# Mutating a minibinder against a Bacteroides Arm DNA-binding domain-containing protein

Target sequence: MSKVNFVLLRLKQKKQDMITSVKLMLNKSRILNNGSYPLVFQVIHNRRKKLLYTGYRVKEEVFDELEGKIMNGVSSTFTATEVVKMNRELRKMRNRIDTRIRQLER

Starting binder (74 residues): SEIEELEARREELFERLEELGLSDLIDKDEDGLFLFAYARDEDEEEDSEFGIIVNSIFDQLSDVREALRKALNQ

Structure prediction before any mutation:
Amino acid sequence: MSKVNFVLLRLKQKKQDMITSVKLMLNKSRILNNGSYPLVFQVIHNRRKKLLYTGYRVKEEVFDELEGKIMNGVSSTFTATEVVKMNRELRKMRNRIDTRIRQLER
Amino acid sequence: SEIEELEARREELFERLEELGLSDLIDKDEDGLFLFAYARDEDEEEDSEFGIIVNSIFDQLSDVREALRKALNQ
Repeated sequence: MSKVNFVLLRLKQKKQDMITSVKLMLNKSRILNNGSYPLVFQVIHNRRKKLLYTGYRVKEEVFDELEGKIMNGVSSTFTATEVVKMNRELRKMRNRIDTRIRQLER
Repeated sequence: SEIEELEARREELFERLEELGLSDLIDKDEDGLFLFAYARDEDEEEDSEFGIIVNSIFDQLSDVREALRKALNQ
């Protein structure tokens, strides 16, 4: 089924009722050749961080860390249509992660 | 075709992840979109030999995804 379930199940094995958070962010420990960073979901559970790679790579100036989305109209790398599709897919990924977390917290 | 070659390359890279025991880290849908998961504690050694190999495979998958996106968008 989903590979995301495997990672989230490993977090559940810690057996702690701590806060779980999910944040879309740039993995700034890995800058790529063209100056972009991998776009990842950071999942924090019981002070442990796991990174879920989205497969997208974006430059810092085109990613809005406060809103957690790729900004439209600020990059020559992505068209407006591409940005809309990318943000839609990122929202779908986020929803799948949130659903699995809720299931594991039960 | 270029798309077929890119799809075959993607499958090769998925097979490499499977050989490393990471087949459960891949989630894809009908648009070829994938979600990779690499379990790493904060400040864990990204420069480990294993981490470098896995990052290289993820970088190649990202390259294939971008090429597929461009080929499909014309």

The site on this Bacteroides protein includes strand residues F41, Q42 and K49 to Y53, the loop from T54 to R57, and a helical surface from E82 to R100. Nothing is measured in the lab: all structures and effects come from computational prediction.

Each variant is compared with the reference, the best design so far. The first reference is the starting binder, which the model cannot place on the target with confidence.

## I26V, R40K and D59T

These mutations alter the binder's first strand, second strand and second helix, at positions with no reliable contacts. The variant scores below the reference and is dropped. Its placement is also uncertain, so contacts offer no explanation.

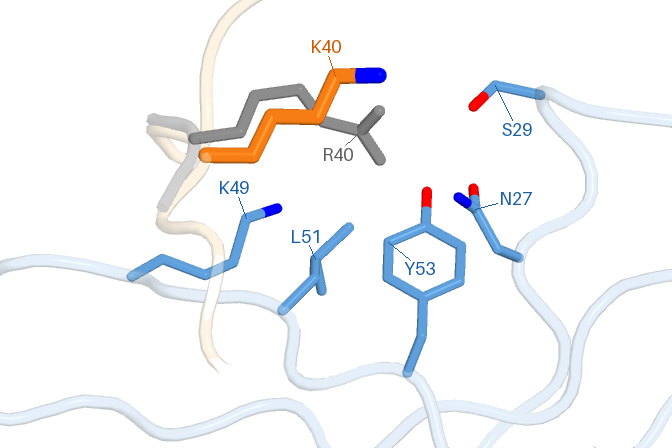
Binder R40K with target N27, S29, K49, L51 and Y53; close-ups show the old side chain in gray, the new one in orange and target residues in blue. In every panel, a dashed line is a polar contact in that particular model; the discussion ignores those that don't recur across predictions.

## L25A, F34Q and E42A

Binder loop residues L25 and E42 and second-strand F34 have no assignable partners. Replacing them is predicted to be neutral. The binding mode remains unresolved, and the reference stays.

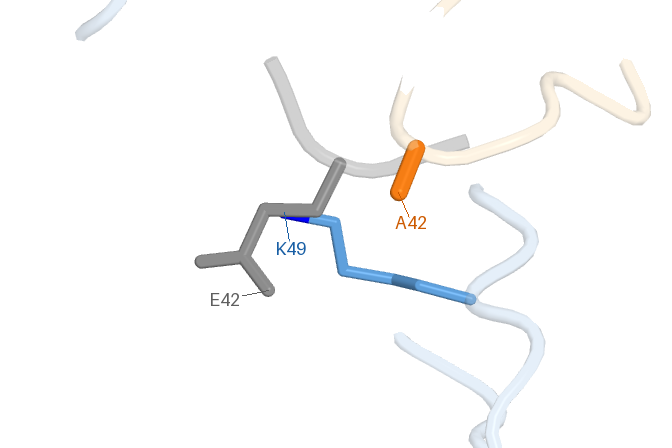
Binder E42A with target K49.

## D63A and N73D

One mutation removes a negative charge from the binder's second helix and the other adds one, both where contacts are unknown. Computed binding goes down. No dependable complex emerges to show why, and neither is kept.

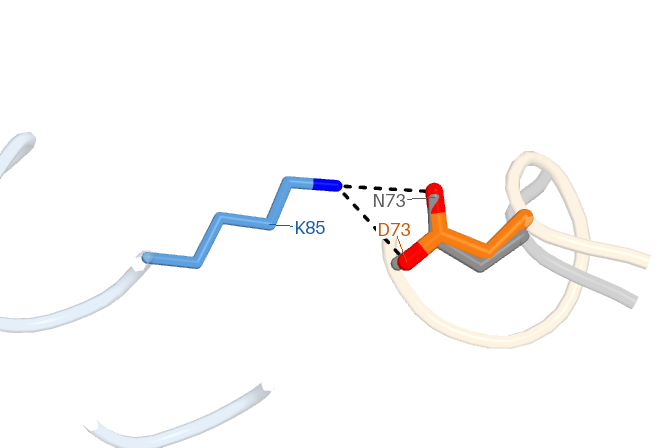
Binder N73D with target K85, the old binder overlaid on the new pose.

## A37M, E46N and E66S

Binder A37 lies in the second strand, E46 in a loop and E66 in the second helix, all without established contacts. The set is predicted to be deleterious and is discarded. With the binder still unplaced, the cause is unclear.

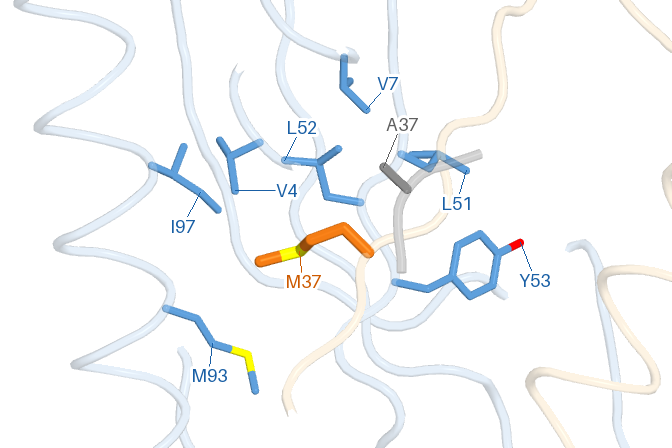
Binder A37M with target V4, V7, L51, L52, Y53, M93 and I97.

## D31E and F36Y

These mutations lengthen an acidic loop residue and add a hydroxyl to a second-strand ring, neither of which has a known partner. The variant scores above the reference and replaces it.

A defined interface now appears. Binder E31 forms a salt bridge with target K92, while Y36 makes a backbone hydrogen bond with target Y53 and lies against T54 and G55. Strand pairing and charge attraction may together anchor the binder.

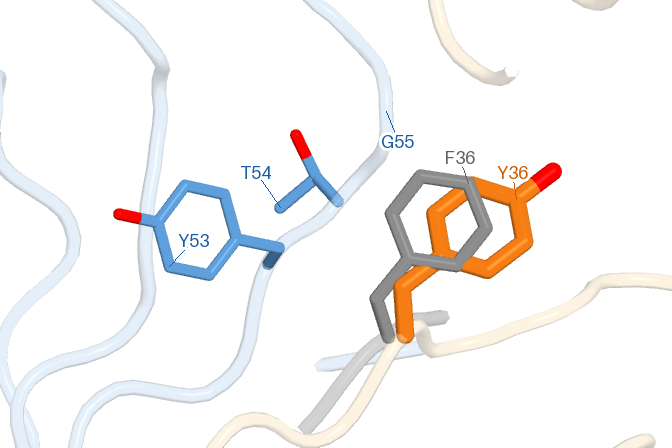
Binder F36Y with target Y53, T54 and G55.

## R65K

Binder R65, in the second helix, hydrogen-bonds to the backbone of target T54 and rests on G55 and Y56. Lysine here is predicted to be beneficial and is carried forward. It keeps those contacts and adds a salt bridge to target E89, suggesting that its compact charged tip fits better between loop and helix.

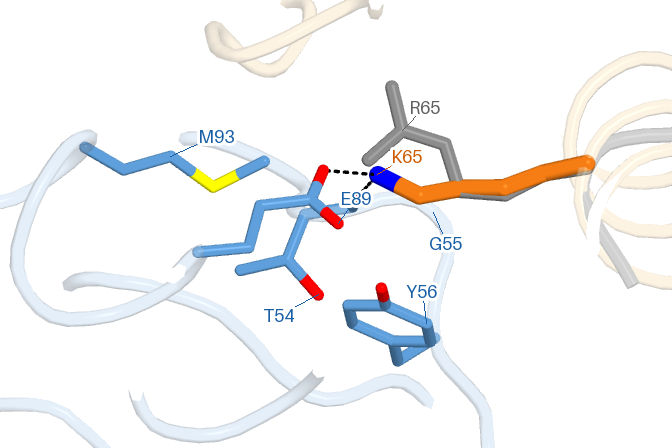
Binder R65K with target T54, G55, Y56, E89 and M93.

## D27F and F58L

Binder D27, in the first strand, forms a salt bridge with target R96, and helical F58 contacts target Y53. Computed binding goes up, and both mutations are kept.

F27 now lies against R96, L58 still touches Y53, and binder L25 reaches target L52 and R100. Better packing may outweigh the lost salt bridge, though this variant cannot separate the two mutations.

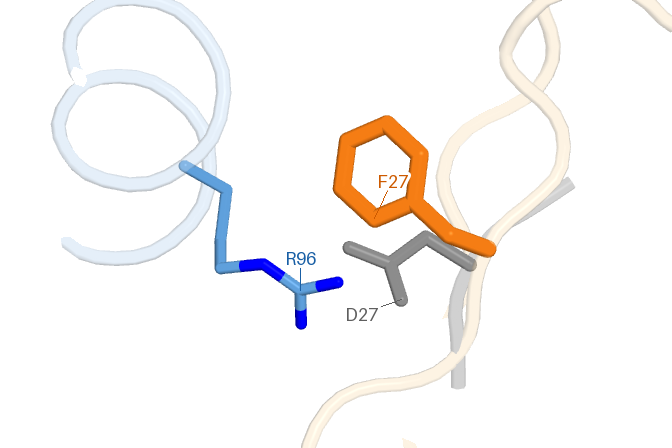
Binder D27F with target R96.

## K28R and N55F

Binder K28, in the first strand, only grazes target R96, while helical N55 contacts target R30. The variant scores below the reference and is set aside. R28 gains a hydrogen bond to R96 through its backbone, and F55 touches target Y53 as well as R30, so the contacts do not explain the decline.

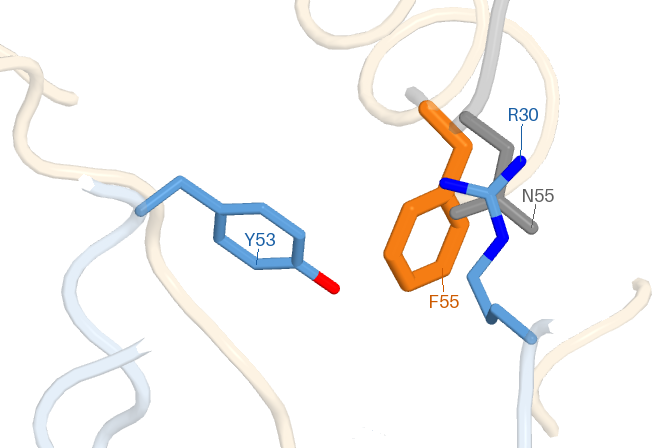
Binder N55F with target R30 and Y53.

## K65Y

In the current reference, binder K65 bonds to the backbone of target T54 and contacts G55 and Y56. Tyrosine is predicted to be strongly deleterious, so lysine stays.

Y65 touches only G55. Binder D29 and E31 end up near the like-charged target E89, and L25 and N73 lose contacts. An uncharged ring probably cannot replace the lysine's bond to the loop or offset the nearby acids.

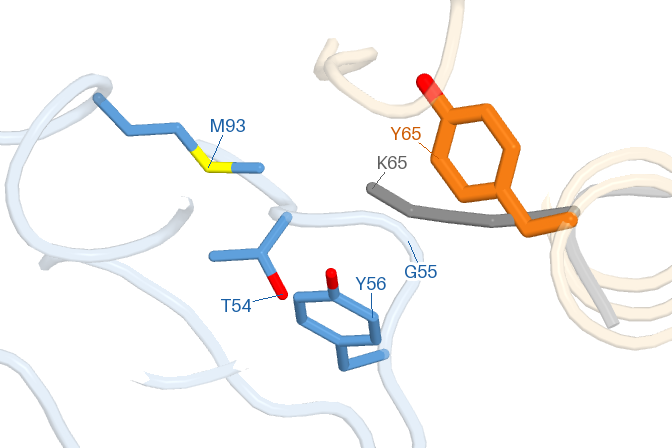
Binder K65Y with target T54, G55, Y56 and M93.

## R40N and E66S

Binder R40 brushes target K49 and K50, and E66 forms a salt bridge with target R57. Computed binding goes down, leaving the reference in place. N40 is only marginally in contact with target L51, and S66 with R57. The lost salt bridge is a plausible cause, but E66S is not isolated.

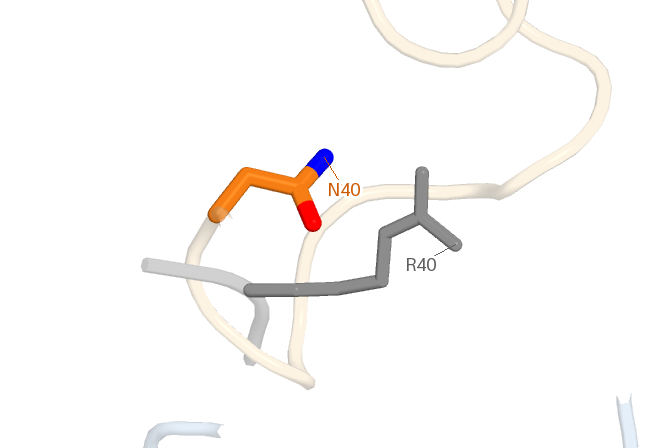
Binder R40N, with no target residue near enough to draw.

## F34I and Y38V

Both mutations fall in the binder's second strand. F34 makes faint contact with target T54 and M93, while Y38 pairs with the backbone of target L51 and touches Y53. The variant scores far above the reference and takes its place.

I34 has no persistent contact, and V38 pairs with Y53 instead of L51, implying a two-residue shift in strand register. Binder D24, F27 and D29 gain contacts with target R100, M93 and K92, respectively, although L35 leaves M93. Both new residues are β-branched and favor strands, so they may stabilize a better alignment.

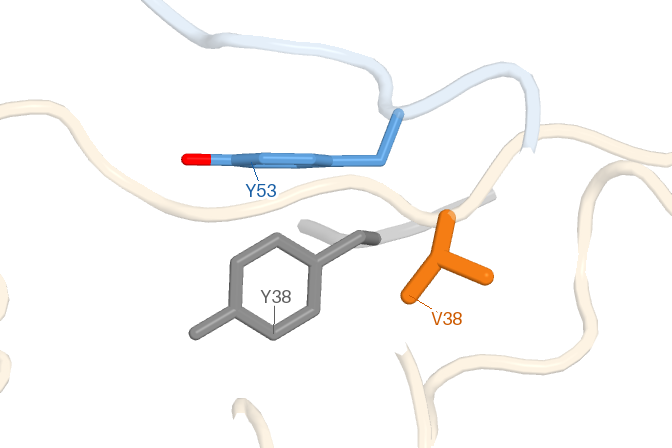
Binder Y38V with target Y53, the old binder overlaid on the new pose.

## R40W and E46D

Binder R40 now pairs with the backbone of target L51 and contacts Y53. Loop residue E46 skims target N27, R30 and Y53. The two mutations are predicted to be strongly deleterious and are not kept.

W40 preserves the arginine's contacts, but D46 has no steady partner, and binder E42 loses its backbone bond to target K49. Either mutation could be loosening this end of the paired strands.

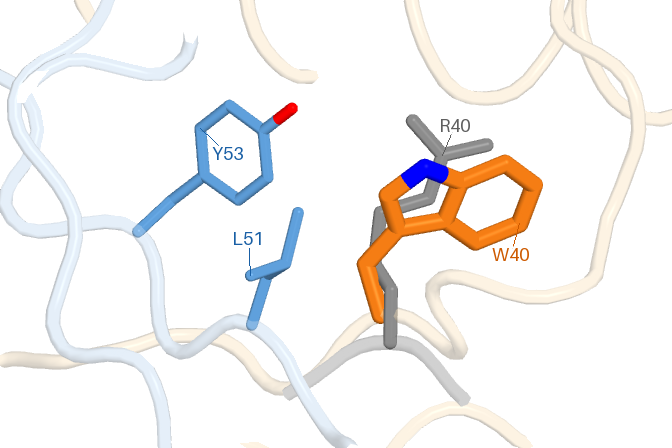
Binder R40W with target L51 and Y53.

## L58F

Binder L58 rests on target Y53, and this mutation restores the starting residue. Computed binding goes down sharply, so leucine is retained.

F58 still touches Y53. Some contacts form elsewhere, but binder D24, D29 and A37 lose theirs with target R100, K92 and M93, respectively. The larger ring probably shifts the binder against the target helix.

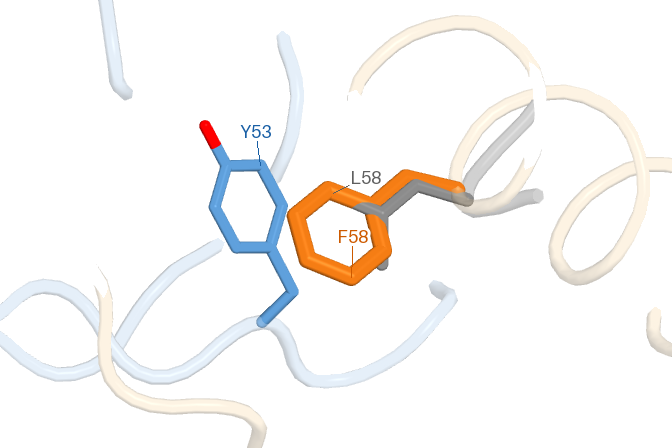
Binder L58F with target Y53.

## L35I, A37M and E45D

In the binder's second strand, L35 contacts target E89 and K92, and A37 contacts target L52 and M93. Loop residue E45 has no regular partner. The combination is predicted to be beneficial and becomes the reference.

I35 adds target M93, M37 extends to target F41 and I97, and D45 remains unengaged. Binder E42 bonds to target Q42 and K65 regains its salt bridge to target E89, while a few other contacts lapse. Filling the hydrophobic patch is a likely contributor. A37M also belonged to an earlier, lower-scoring variant, so its effect may depend on the surrounding sequence and register.

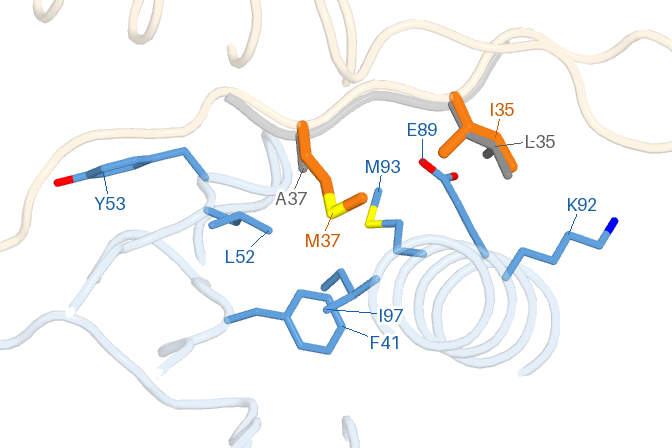
Binder A37M and L35I with target F41, L52, Y53, E89, K92, M93 and I97.

## E42L and R69K

Binder E42 hydrogen-bonds to target Q42, pairs with the K49 backbone and contacts K49 and L51. Helical R69 touches target F78 and forms a salt bridge with E82. The variant scores about level with the reference, which stands.

L42 loses only the Q42 bond, and K69 switches to target Y56 and E89. These and smaller exchanges elsewhere appear to balance out.

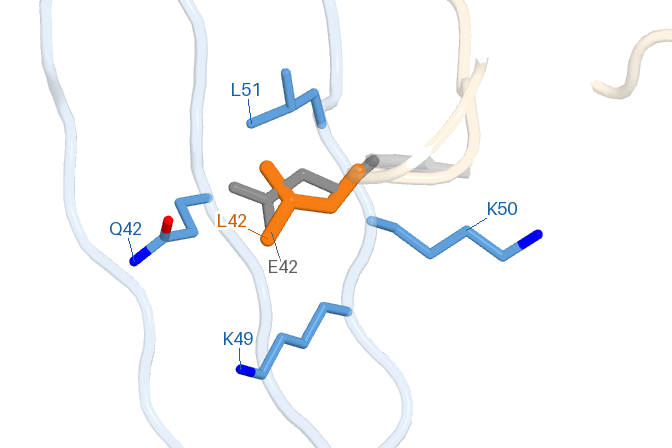
Binder E42L with target Q42, K49, K50 and L51.

## K65E

This mutation reverses the charge of binder K65, which links the target's T54 to Y56 loop with E89. The variant scores far below the reference and is rejected.

E65 hardly reaches target G55, and binder E30 and E31 lose salt bridges to target K92 and R88. Glutamate cannot donate the hydrogen bond to T54 and probably repels E89.

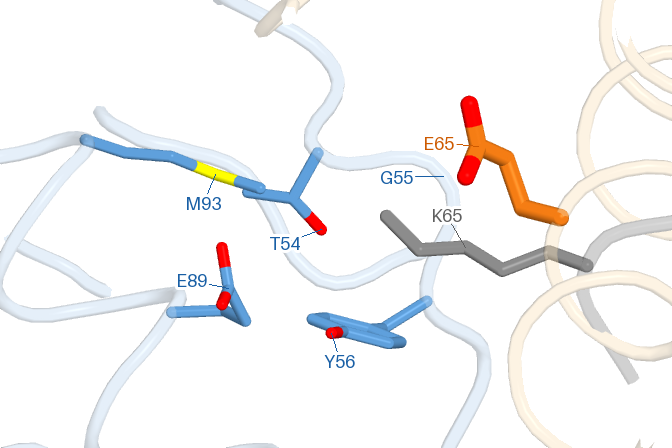
Binder K65E with target T54, G55, Y56, E89 and M93.

## E42S and R69K

Binder E42 again starts from its contacts with target Q42, K49 and L51, and R69 from target F78 and E82. Computed binding is essentially unchanged, and the reference stays.

S42 trades the Q42 bond for an extra one to the K49 backbone. K69 again turns to target Y56 and E89, while binder N73 leaves target E82. Position 42 may be tolerant because its backbone pairing survives substitution.

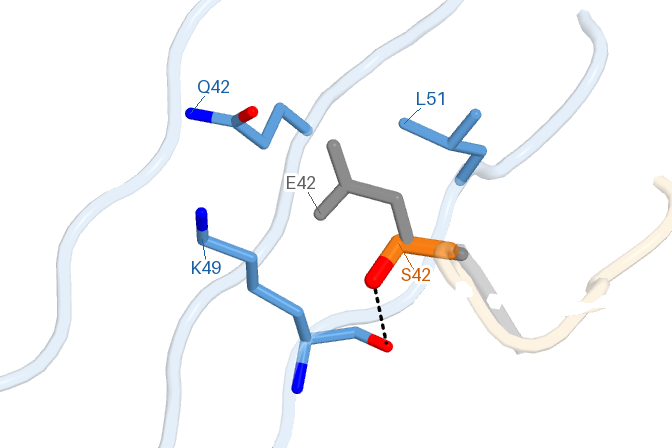
Binder E42S with target Q42, K49 and L51.

## Final design

The best design carries D27F, D31E, F34I, L35I, F36Y, A37M, Y38V, E45D, F58L and R65K. It scores far above the start and has a confidently predicted interface.

Final sequence: SEIEELEARREELFERLEELGLSDLIFKDEEGLIIYMVARDEDEDEDSEFGIIVNSILDQLSDVKEALRKALNQ

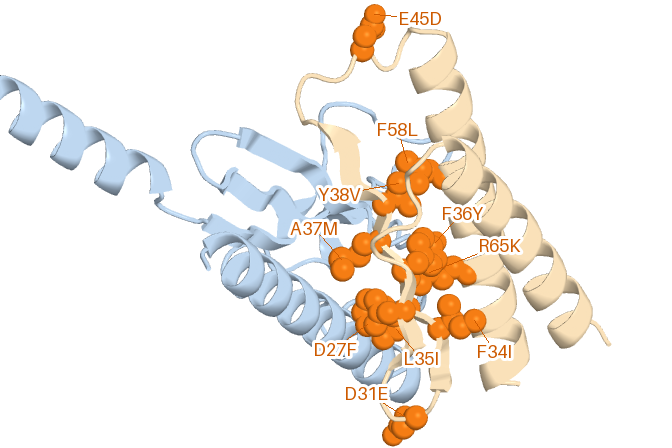
The final complex, with the target in pale blue, the binder in pale orange and side chains that differ from the start as orange spheres.

## What the predictions favor

The predictions favor a binder strand paired with the target's, with positions 38, 40 and 42 bonding to the backbones of target Y53, L51 and K49. The best design has β-branched residues at 34 and 38, and hydrophobic I35 and M37 covering the patch around target M93, although these arrived in groups.

Single mutations give the clearest preferences. Binder position 65 favors lysine, between the target's T54 backbone and E89, and position 58 favors leucine over phenylalanine beside target Y53.

Around this core, binder acids at 24, 29 to 31, 41, 63 and 66 meet target R100, K92, R88, K50 and R57, while F27 lies against target R96. Positions 42 and 69 appear to allow some variation.

The models argue most directly against tyrosine or glutamate at binder position 65 and phenylalanine at 58. Combining tryptophan at 40 with aspartate at 46 is also best avoided, as is placing acids near target E89.